Designing an antibody Fv against Bacillus subtilis YitI

How does an antibody grip a surface where acids, bases and a few greasy side chains sit side by side? This site on YitI, an uncharacterized N-acetyltransferase from Bacillus subtilis, mixes all three across helices and loops, and any polar group buried there needs a partner to replace the water it loses.

Target sequence: MLEVKTISVEDTYEIRHRILRPHQSIEQCKYKEDHAEGSFHLGVFYDGTLISIASFSPQSQPLLTEASAYRLRGMATLEGYRDQKAGSTLIKHAEHKLAESGVQAVWCNARHHVKGYYAKLGWKELGEPFDIPGIGNHIVMYKTLRTSR

Starting Fv: VH: EVQLQESGPSLVKPSQTLSLTCSVTGDSVTRNYWSWIRKFPGNKLEYMGYIVYDGGTIYHPSLKSRISITRDTSKNQYYLQLNSVTTEDTATYYCASLYLYVWGAGTTVTVSS VL: DIVLTQSPATLSVTPGDSVSLSCRASQSVDSFLHWYQQKSHESPRLLIKYASKLFSGIPSRFSGSGSGTDFTLSINSVETEDFGMYFCQQSYSQTYTFGGGTKLEIK

Here is the predicted structure of the unmutated complex.
């Protein structure tokens, strides 16, 4: 059974390191905005085990016109659990939470080869593909959020 | 349940290469971080290095010229090679998983002529 | 290397006593400090990760505190099974290091 919970940023470090930054120190798995006001971190639990994480921080994107936007970073799911829809469950929970808070858009720098994953969740491409040295080709993916007012 | 078991010689002569095997059950050597750690006489522990799931390695700088950590994915094993050993390399050697926090029972290696 | 200095080197206590073990880092390791126990003829086992998070299956008489450079492992009411070696370990840098250890022994 999947359960989405708010977690501490410290709870994200092992999965960030294992999945996203395997050749860096665990200290290098911190993001500048991890403790910024309004930031939050989500985890997906499968039968009590943390299997998927993502972090959300207030951050504008130059190509978005929305006044209130959040950046998604650090989306990762443990190998062996990727057939459980954990990532999509996490993202849908976050979209609802952000919309309830009056946030107008959410965006991420997605690796280009996984843009279809975000597209199935209703996210759209923004701008041109770009290369991040040492990491690879990326595209901004975003979704406009409807406030519940 | 993940289990790790060290195997290899208990006695190695100075200037030879120490070779140890870690056999892993309950997980794949391609899915985690797999470490070698040793405990010297006098109870000092040293983290020697580890192999990452993609085959890359990270070694303690003091050992970098002598150490090699490799794996065989078909046997689900990973290995330690330590070249040019001296009596200072006498220790109990452990294999361990970095993020599962599981250790082998250890194997004692004596370097002596 | 980040040097971890453990004190005292040896603690002699009677079962039922409460004790504190110190680990001091040569530079900040933030909260990336872990505590291991090693009993005679056993492999090390993790007690506390990230300074204060009790590992699954470890008795609640163990607790950890601290951040930055100064860390403490506490054992409330030592039991006979607790005698052995205790090590701190940092994972702040990729060059992981251990402290020199504290031996907990019966008085």
């Amino acid at each position: 059974m999947l359960e989405v919970k708010t977690i501490s940023v410290e709870d994200t470090y092992e999965i960030r390191h294992r999945i996203l930054r395997p050749h860096q120190s665990i200290e290098q798995c911190k993001y500048k905005e991890d403790h910024a006001e309004g930031s939050f971190h989500l985890g997906v639990f499968y039968d009590g085990t943390l299997i998927s994480i993502a972090s959300f921080s207030p951050q504008s994107q130059p190509l978005l016109t929305e006044a209130s936007a959040y950046r998604l970073r650090g989306m990762a799911t443990l190998e062996g659990y990727r057939d459980q829809k954990a990532g999509s469950t996490l993202i849908k929970h976050a979209e609802h939470k952000l919309a309830e808070s009056g946030v107008q858009a959410v965006w991420c720098n997605a690796r280009h080869h996984v843009k279809g994953y975000y597209a199935k969740l209703g996210w759209k491409e923004l701008g041109e593909p770009f290369d991040i040295p040492g990491i690879g080709n990326h595209i901004v993916m975003y979704k406009t959020l409807r406030t519940s007012r | 349940e993940v289990q790790l078991q060290e195997s290899g010689p208990s006695l190695v002569k100075p200037s030879q290469t120490l070779s140890l095997t870690c056999s892993v059950t309950g997980d794949s050597v391609t899915r985690n971080y797999w470490s070698w750690i040793r405990k010297f006489p006098g109870n000092k522990l040293e983290y020697m290095g580890y192999i990452v799931y993609d085959g890359g390695t990270i070694y303690h700088p003091s050992l970098k010229s002598r150490i090699s950590i490799t794996r065989d994915t078909s046997k689900n094993q990973y290995y330690l090679q330590l070249n040019s050993v001296t009596t200072e390399d006498t220790a109990t050697y452990y294999c361990a998983s970095l993020y599962l926090y599981v250790w082998g029972a250890g194997t004692t290696v004596t370097v002596s002529s | 290397d980040i040097v971890l200095t453990q004190s005292p080197a040896t603690l002699s206590v009677t079962p039922g006593d409460s004790v504190s073990l110190s680990c001091r880092a040569s530079q900040s390791v933030d909260s990336f400090l872990h505590w291991y126990q090693q009993k005679s003829h056993e492999s090390p086992r993790l007690l506390i990760k990230y300074a204060s998070k009790l590992f699954s299956g470890i008795p609640s008489r163990f607790s950890g505190s601290g951040s930055g450079t100064d860390f403490t492992l506490s054992i409330n009411s030592v039991e006979t099974e607790d005698f052995g070696m205790y090590f701190c370990q940092q994972s702040y840098s990729q060059t992981y290091t251990f402290g020199g250890g504290t031996k907990l022994e019966i008085k």

Residues are numbered sequentially along each chain, not by an antibody scheme. All structures and binding outcomes here are computed predictions, not measurements. Each mutant is compared with the parent, the best design so far, and its swaps are kept only if it does better.

1. What does light-chain p.Tyr92His + p.Gln94Ser, both in CDR-L3, do? The mutant underperforms the parent in silico. In the parent, Tyr92 rests against target Glu27 and Gln94 against target Ser25. Both replacements are smaller and may fall short of these partners, but the mutant has no reliable modelled pose in which to check.

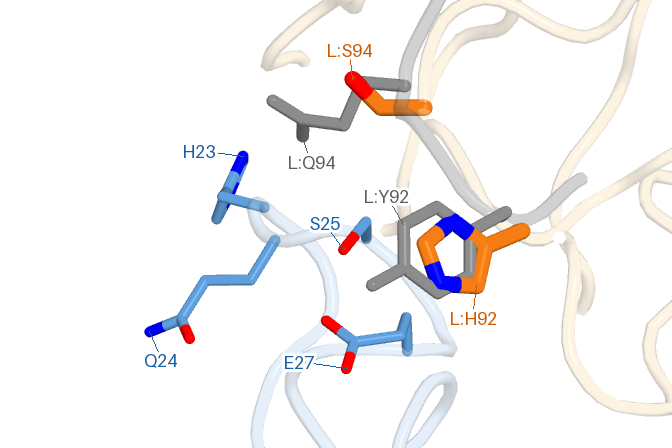
Light-chain p.Tyr92His + p.Gln94Ser, with old side chains gray, new ones orange, and target His23, Gln24, Ser25 and Glu27 blue. Only one of the repeated predictions is pictured each time, with dashes for its possible hydrogen bonds; the description keeps to bonds found in a majority of the models.

2. How does heavy-chain p.Gly56Val + p.Tyr99Arg, in CDR-H2 and CDR-H3, fare? It underperforms in silico. Gly56 has no stable contact, whereas Tyr99 lies against target Glu14, His17 and Ile26 and hydrogen-bonds to that histidine. The new arrangement is uncertain. Flexible arginine may be a poor substitute for the ring, or valine may strain a loop that needs glycine.

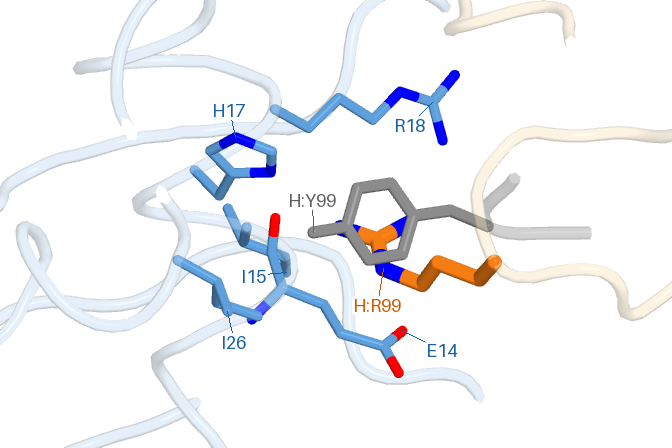
Heavy-chain p.Tyr99Arg overlaid on the parent's pose, near target Glu14, His17 and Ile26.

3. What follows from heavy-chain p.Tyr33Val + p.Asp54Asn, in CDR-H1 and CDR-H2? In silico, this pair underperforms. Tyr33 contacts target His17, Arg18 and Pro22, with hydrogen bonds to the backbone of His17 and Pro22, while Asp54 hydrogen-bonds to target His23. No dependable pose emerges, but valine lacks the ring and hydroxyl, and neutral asparagine may be a weaker partner for histidine.

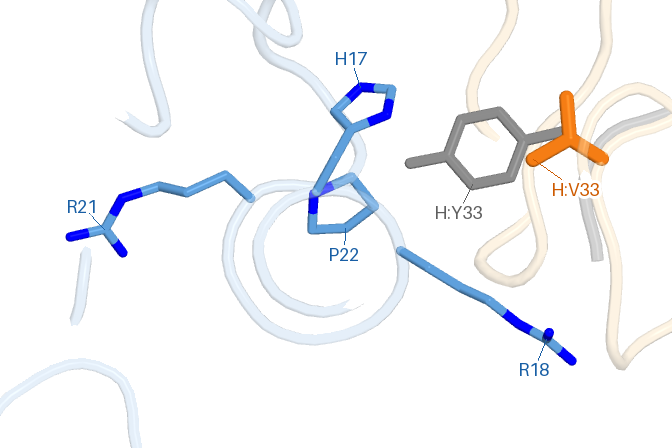
Heavy-chain p.Tyr33Val overlaid on the parent's pose, beside target His17, Arg18 and Pro22.

4. What about light-chain p.Tyr50Asn + p.Gln94Ser, in CDR-L2 and CDR-L3? The parent outperforms this mutant in silico. Tyr50 hydrogen-bonds to target Glu14 and leans on it and Ile26, and Gln94 meets target Ser25. The shorter replacements cannot be placed with confidence. Ser94 has now appeared in two losing mutants, which makes it a suspect, though it is not tested alone.

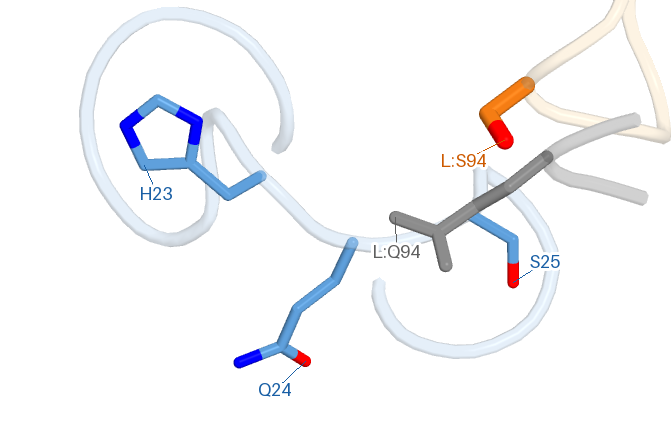
Light-chain p.Gln94Ser beside target His23, Gln24 and Ser25.

5. How does heavy-chain p.Tyr101Phe + light-chain p.Tyr92Trp, in the two CDR3 loops, compare? It underperforms the parent in silico. Tyr101 both touches and hydrogen-bonds to target Glu14, and Tyr92 lies on target Glu27. Phenylalanine has no hydroxyl to offer a carboxylate, and tryptophan adds bulk. Without a trustworthy pose, either could be responsible.

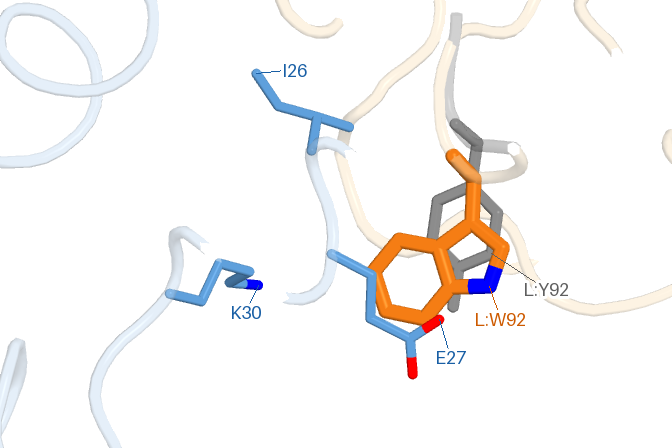
Light-chain p.Tyr92Trp near target Ile26, Glu27 and Lys30.

6. What does heavy-chain p.Leu98Arg + light-chain p.Tyr92Arg do in those same loops? This mutant outperforms in silico and becomes the parent. Leu98 has no lasting contact, but Arg98 hydrogen-bonds to target His17. Arg92 keeps the tyrosine's packing against target Glu27 and adds a salt bridge. Both new polar interactions plausibly help, despite light-chain Asp30 now sitting near the like-charged target Glu27. Elsewhere, heavy-chain Tyr33 shifts a hydrogen bond from the backbone of target Pro22 to that of Arg18, and some packing against target His17 and His23 is lost.

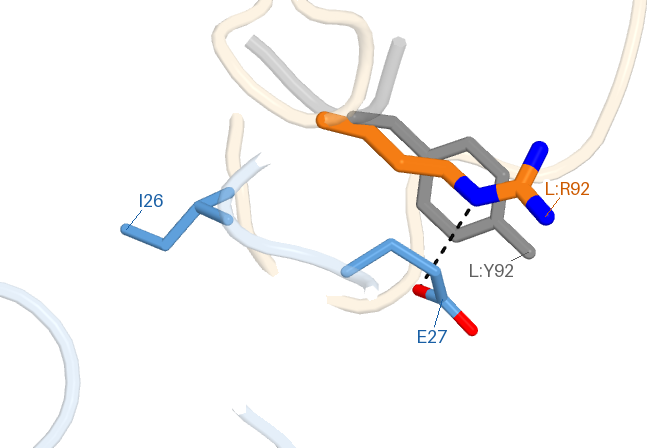
Light-chain p.Tyr92Arg beside target Ile26 and Glu27.

7. What comes of heavy-chain p.Asp54Ile + light-chain p.Ser93Leu, in CDR-H2 and CDR-L3? The mutant underperforms by a wide margin in silico. Asp54 hydrogen-bonds to target His23, which isoleucine's side chain cannot do, and Ser93 has no regular partner. The pose is unresolved, but trading polar groups for hydrocarbon probably suits this surface poorly.

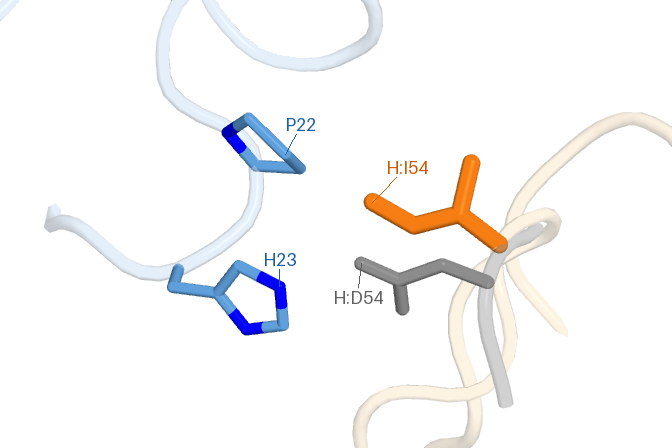
Heavy-chain p.Asp54Ile overlaid on the parent's pose, by target Pro22 and His23.

8. How does heavy-chain p.Arg31Asp + light-chain p.Lys53His, in CDR-H1 and CDR-L2, turn out? In silico it greatly underperforms. Arg31 uses its backbone to hydrogen-bond to target Arg18, and Lys53 forms a salt bridge with target Asp11. The new contacts are unknown. Short, mostly neutral histidine would probably lose the bridge, and aspartate may be repelled by nearby target Glu79.

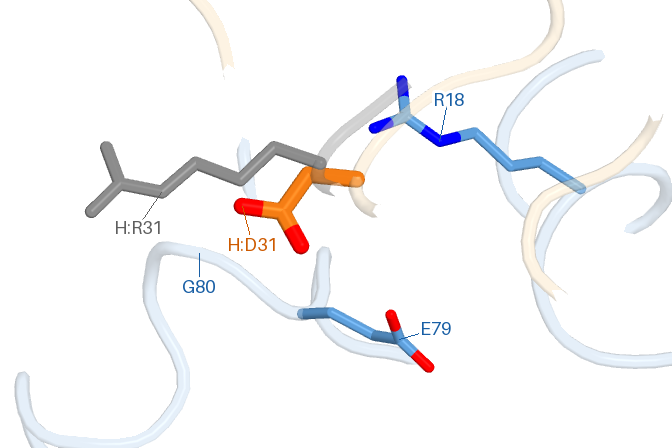
Heavy-chain p.Arg31Asp near target Arg18, Glu79 and Gly80.

9. What about heavy-chain p.Tyr33His + light-chain p.Tyr50Asp, also in CDR-H1 and CDR-L2? The pair outperforms the parent in silico, and both swaps are kept. His33 retains the tyrosine's packing on target Arg18 and the bond to its backbone, but gives up target Pro22 and Glu79. Asp50 loses the tyrosine's hold on target Glu14, and light-chain Gln94 leaves target Gln24 and Ser25. The swapped residues' own contacts therefore do not explain the gain. It may come from a resettled heavy chain, whose Val52 now touches target Pro22 while its Tyr53 and Arg98 hydrogen-bond to the backbone of target Ile19 and Pro22, respectively.

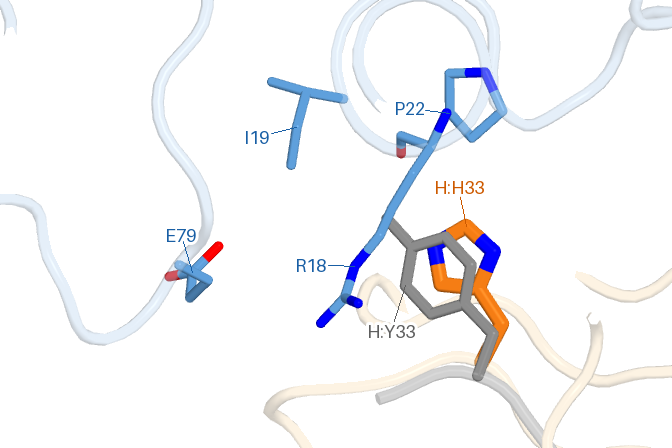
Heavy-chain p.Tyr33His among target Arg18, Ile19, Pro22 and Glu79.

10. What happens with light-chain p.Arg92Tyr + p.Tyr96Phe in CDR-L3? The mutant underperforms heavily in silico. Arg92 forms a salt bridge with target Glu27, while Tyr96 only grazes target His17. No convincing pose is found. Losing the charge pair is a natural explanation, although the hydroxyl of Tyr96 could matter too.

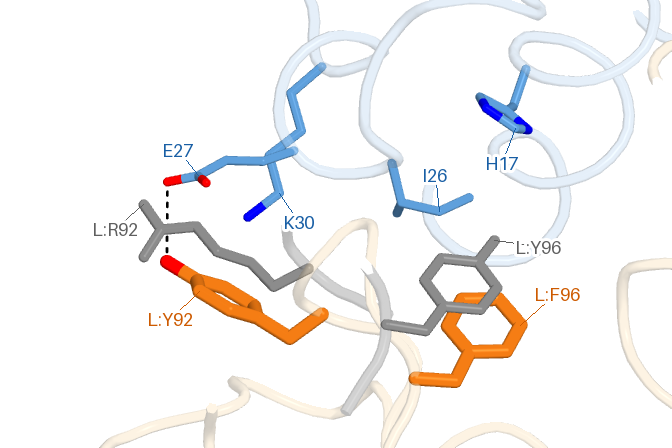
Light-chain p.Arg92Tyr + p.Tyr96Phe with target His17, Ile26, Glu27 and Lys30.

11. How does heavy-chain p.Ile58Asn + light-chain p.Arg92Tyr, in CDR-H2 and CDR-L3, fare? The parent far outperforms it in silico. Ile58 merely brushes target His23, and tyrosine again removes the charge facing target Glu27. This pose is also uncertain, but two large losses sharing one swap suggest that Arg92 matters.

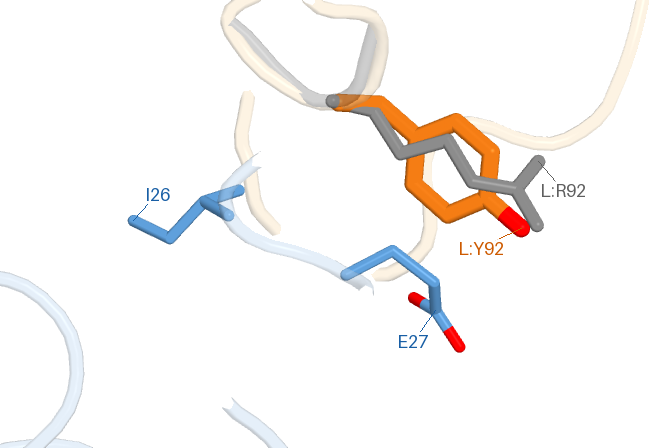
Light-chain p.Arg92Tyr beside target Ile26 and Glu27.

12. What is the effect of heavy-chain p.Arg31Asn + p.Tyr99Phe, in CDR-H1 and CDR-H3? This mutant underperforms sharply in silico. In the parent, Tyr99 lies against target Glu14, His17 and Arg18, hydrogen-bonding to His17 and the backbone of Arg18. Phenylalanine keeps the ring without the hydroxyl. Asparagine could preserve the backbone bond from Arg31 to target Arg18, but drops a charge. With no reliable pose, both remain possible causes.

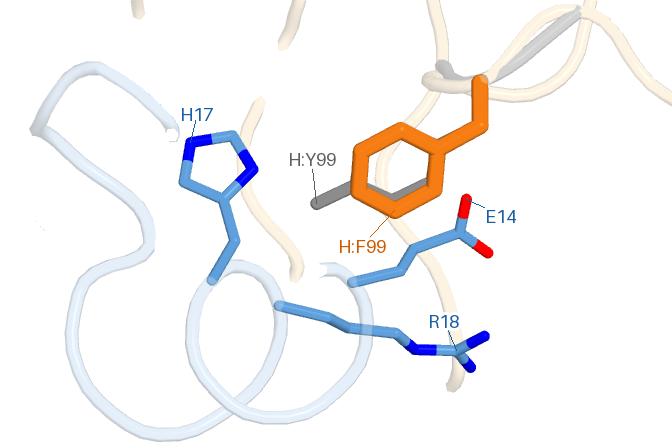
Heavy-chain p.Tyr99Phe overlaid on the parent's pose, against target Glu14, His17 and Arg18.

13. Where does heavy-chain p.Arg31Lys + light-chain p.Tyr96Phe, in CDR-H1 and CDR-L3, land? It underperforms by a large margin in silico. Lysine keeps the charge of Arg31, whose bond to target Arg18 needs only backbone, and Tyr96 scarcely reaches target His17. The mutant cannot be confidently positioned, and these contacts do not explain the loss.

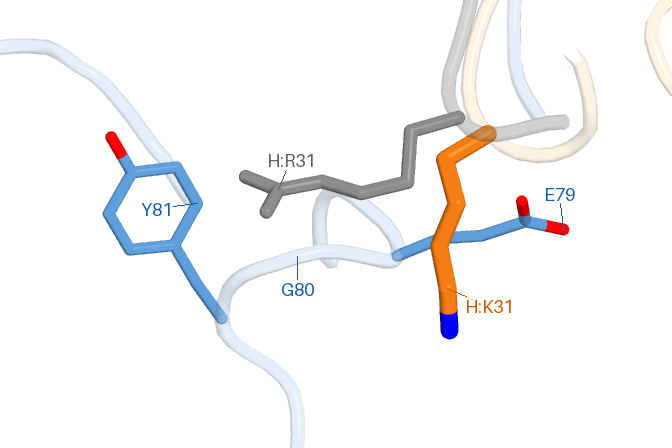
Heavy-chain p.Arg31Lys near target Glu79, Gly80 and Tyr81.

14. What does heavy-chain p.Arg31Lys + p.Tyr50Val, in CDR-H1 and CDR-H2, give? In silico it outperforms the parent and takes its place. Lys31 keeps the backbone bond to target Arg18 and adds packing against target Glu79. Tyr50 only skims target Pro22, Val50 has no stable contact, and heavy-chain Arg98 loses its bond to target His17. Either swap could supply the gain. Since Lys31 is tolerated here, suspicion for the previous loss shifts to light-chain Phe96, which also clouds mutant 10.

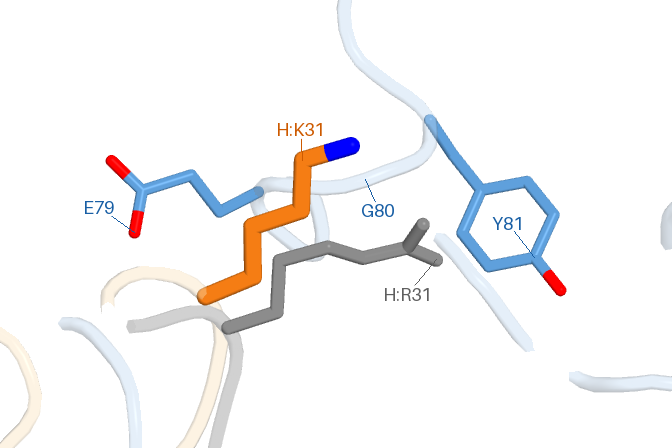
Heavy-chain p.Arg31Lys alongside target Glu79, Gly80 and Tyr81.

15. How does heavy-chain p.His33Ser + p.Arg98Ala, in CDR-H1 and CDR-H3, compare? It greatly underperforms in silico. His33 rests on target Arg18 and hydrogen-bonds to its backbone, and Arg98 bonds to the backbone of target Pro22. Neither Ser33 nor Ala98 maintains a contact, probably because they are too short to span the gap.

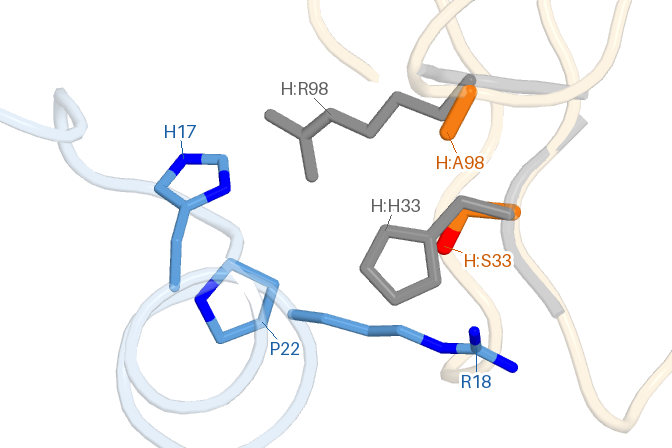
Heavy-chain p.His33Ser + p.Arg98Ala with target His17, Arg18 and Pro22.

16. What results from light-chain p.Phe32Trp + p.Lys49Val, in CDR-L1 and the framework? In silico, the mutant underperforms severely. Phe32 nestles against target Tyr13, Ile26 and Lys30, and Lys49 forms a salt bridge with target Glu14. No pose is dependable, but valine cannot make that bridge, and tryptophan may crowd the patch.

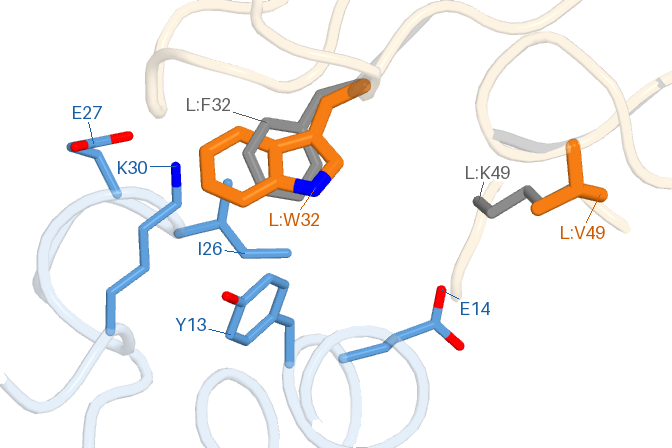
Light-chain p.Phe32Trp + p.Lys49Val overlaid on the parent's pose, near target Tyr13, Glu14, Ile26 and Lys30.

The best design is mutant 14, which far outperforms the starting Fv in silico and has a confidently predicted interface. It carries heavy-chain p.Arg31Lys + p.Tyr33His + p.Tyr50Val + p.Leu98Arg and light-chain p.Tyr50Asp + p.Tyr92Arg.

Final Fv: VH: EVQLQESGPSLVKPSQTLSLTCSVTGDSVTKNHWSWIRKFPGNKLEYMGVIVYDGGTIYHPSLKSRISITRDTSKNQYYLQLNSVTTEDTATYYCASRYLYVWGAGTTVTVSS VL: DIVLTQSPATLSVTPGDSVSLSCRASQSVDSFLHWYQQKSHESPRLLIKDASKLFSGIPSRFSGSGSGTDFTLSINSVETEDFGMYFCQQSRSQTYTFGGGTKLEIK

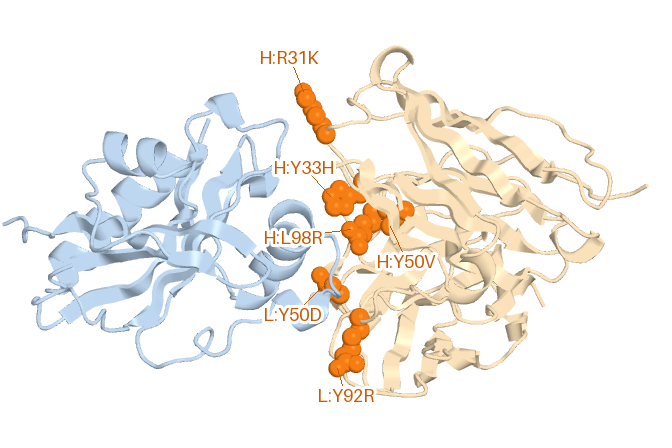
The final complex, with the target pale blue, the binder pale orange and side chains that differ from the start as orange spheres.

What does this target want? Because the swaps come in pairs, each position's role is an inference. The predictions favor positive light-chain side chains opposite the target's acids: Arg92 for Glu27, Lys49 for Glu14 and Lys53 for Asp11. Alongside them, light-chain Phe32 covers the patch around target Ile26, Asp30 pairs with target Lys30, and Gln94 reaches the target loop from His23 to Ser25.

On the heavy chain, they favor hydrogen-bonding side chains with enough reach. His33, Tyr53, Arg98 and Tyr99 engage the target backbone at Arg18, Ile19 and Pro22. Tyr99 also bonds to target His17, Tyr101 to target Glu14 and Asp54 to target His23, while a basic residue at heavy-chain position 31 suits nearby target Glu79.

The predictions argue against removing those charges, shrinking heavy-chain position 33 or 98 to a small side chain, shortening light-chain Gln94, or stripping the hydroxyl from heavy-chain Tyr99, heavy-chain Tyr101 or light-chain Tyr96. Neither mutant carrying a new tryptophan does better, and position 50 of either chain can do without its ring, so well-placed polar partners appear to count for more here than bulk.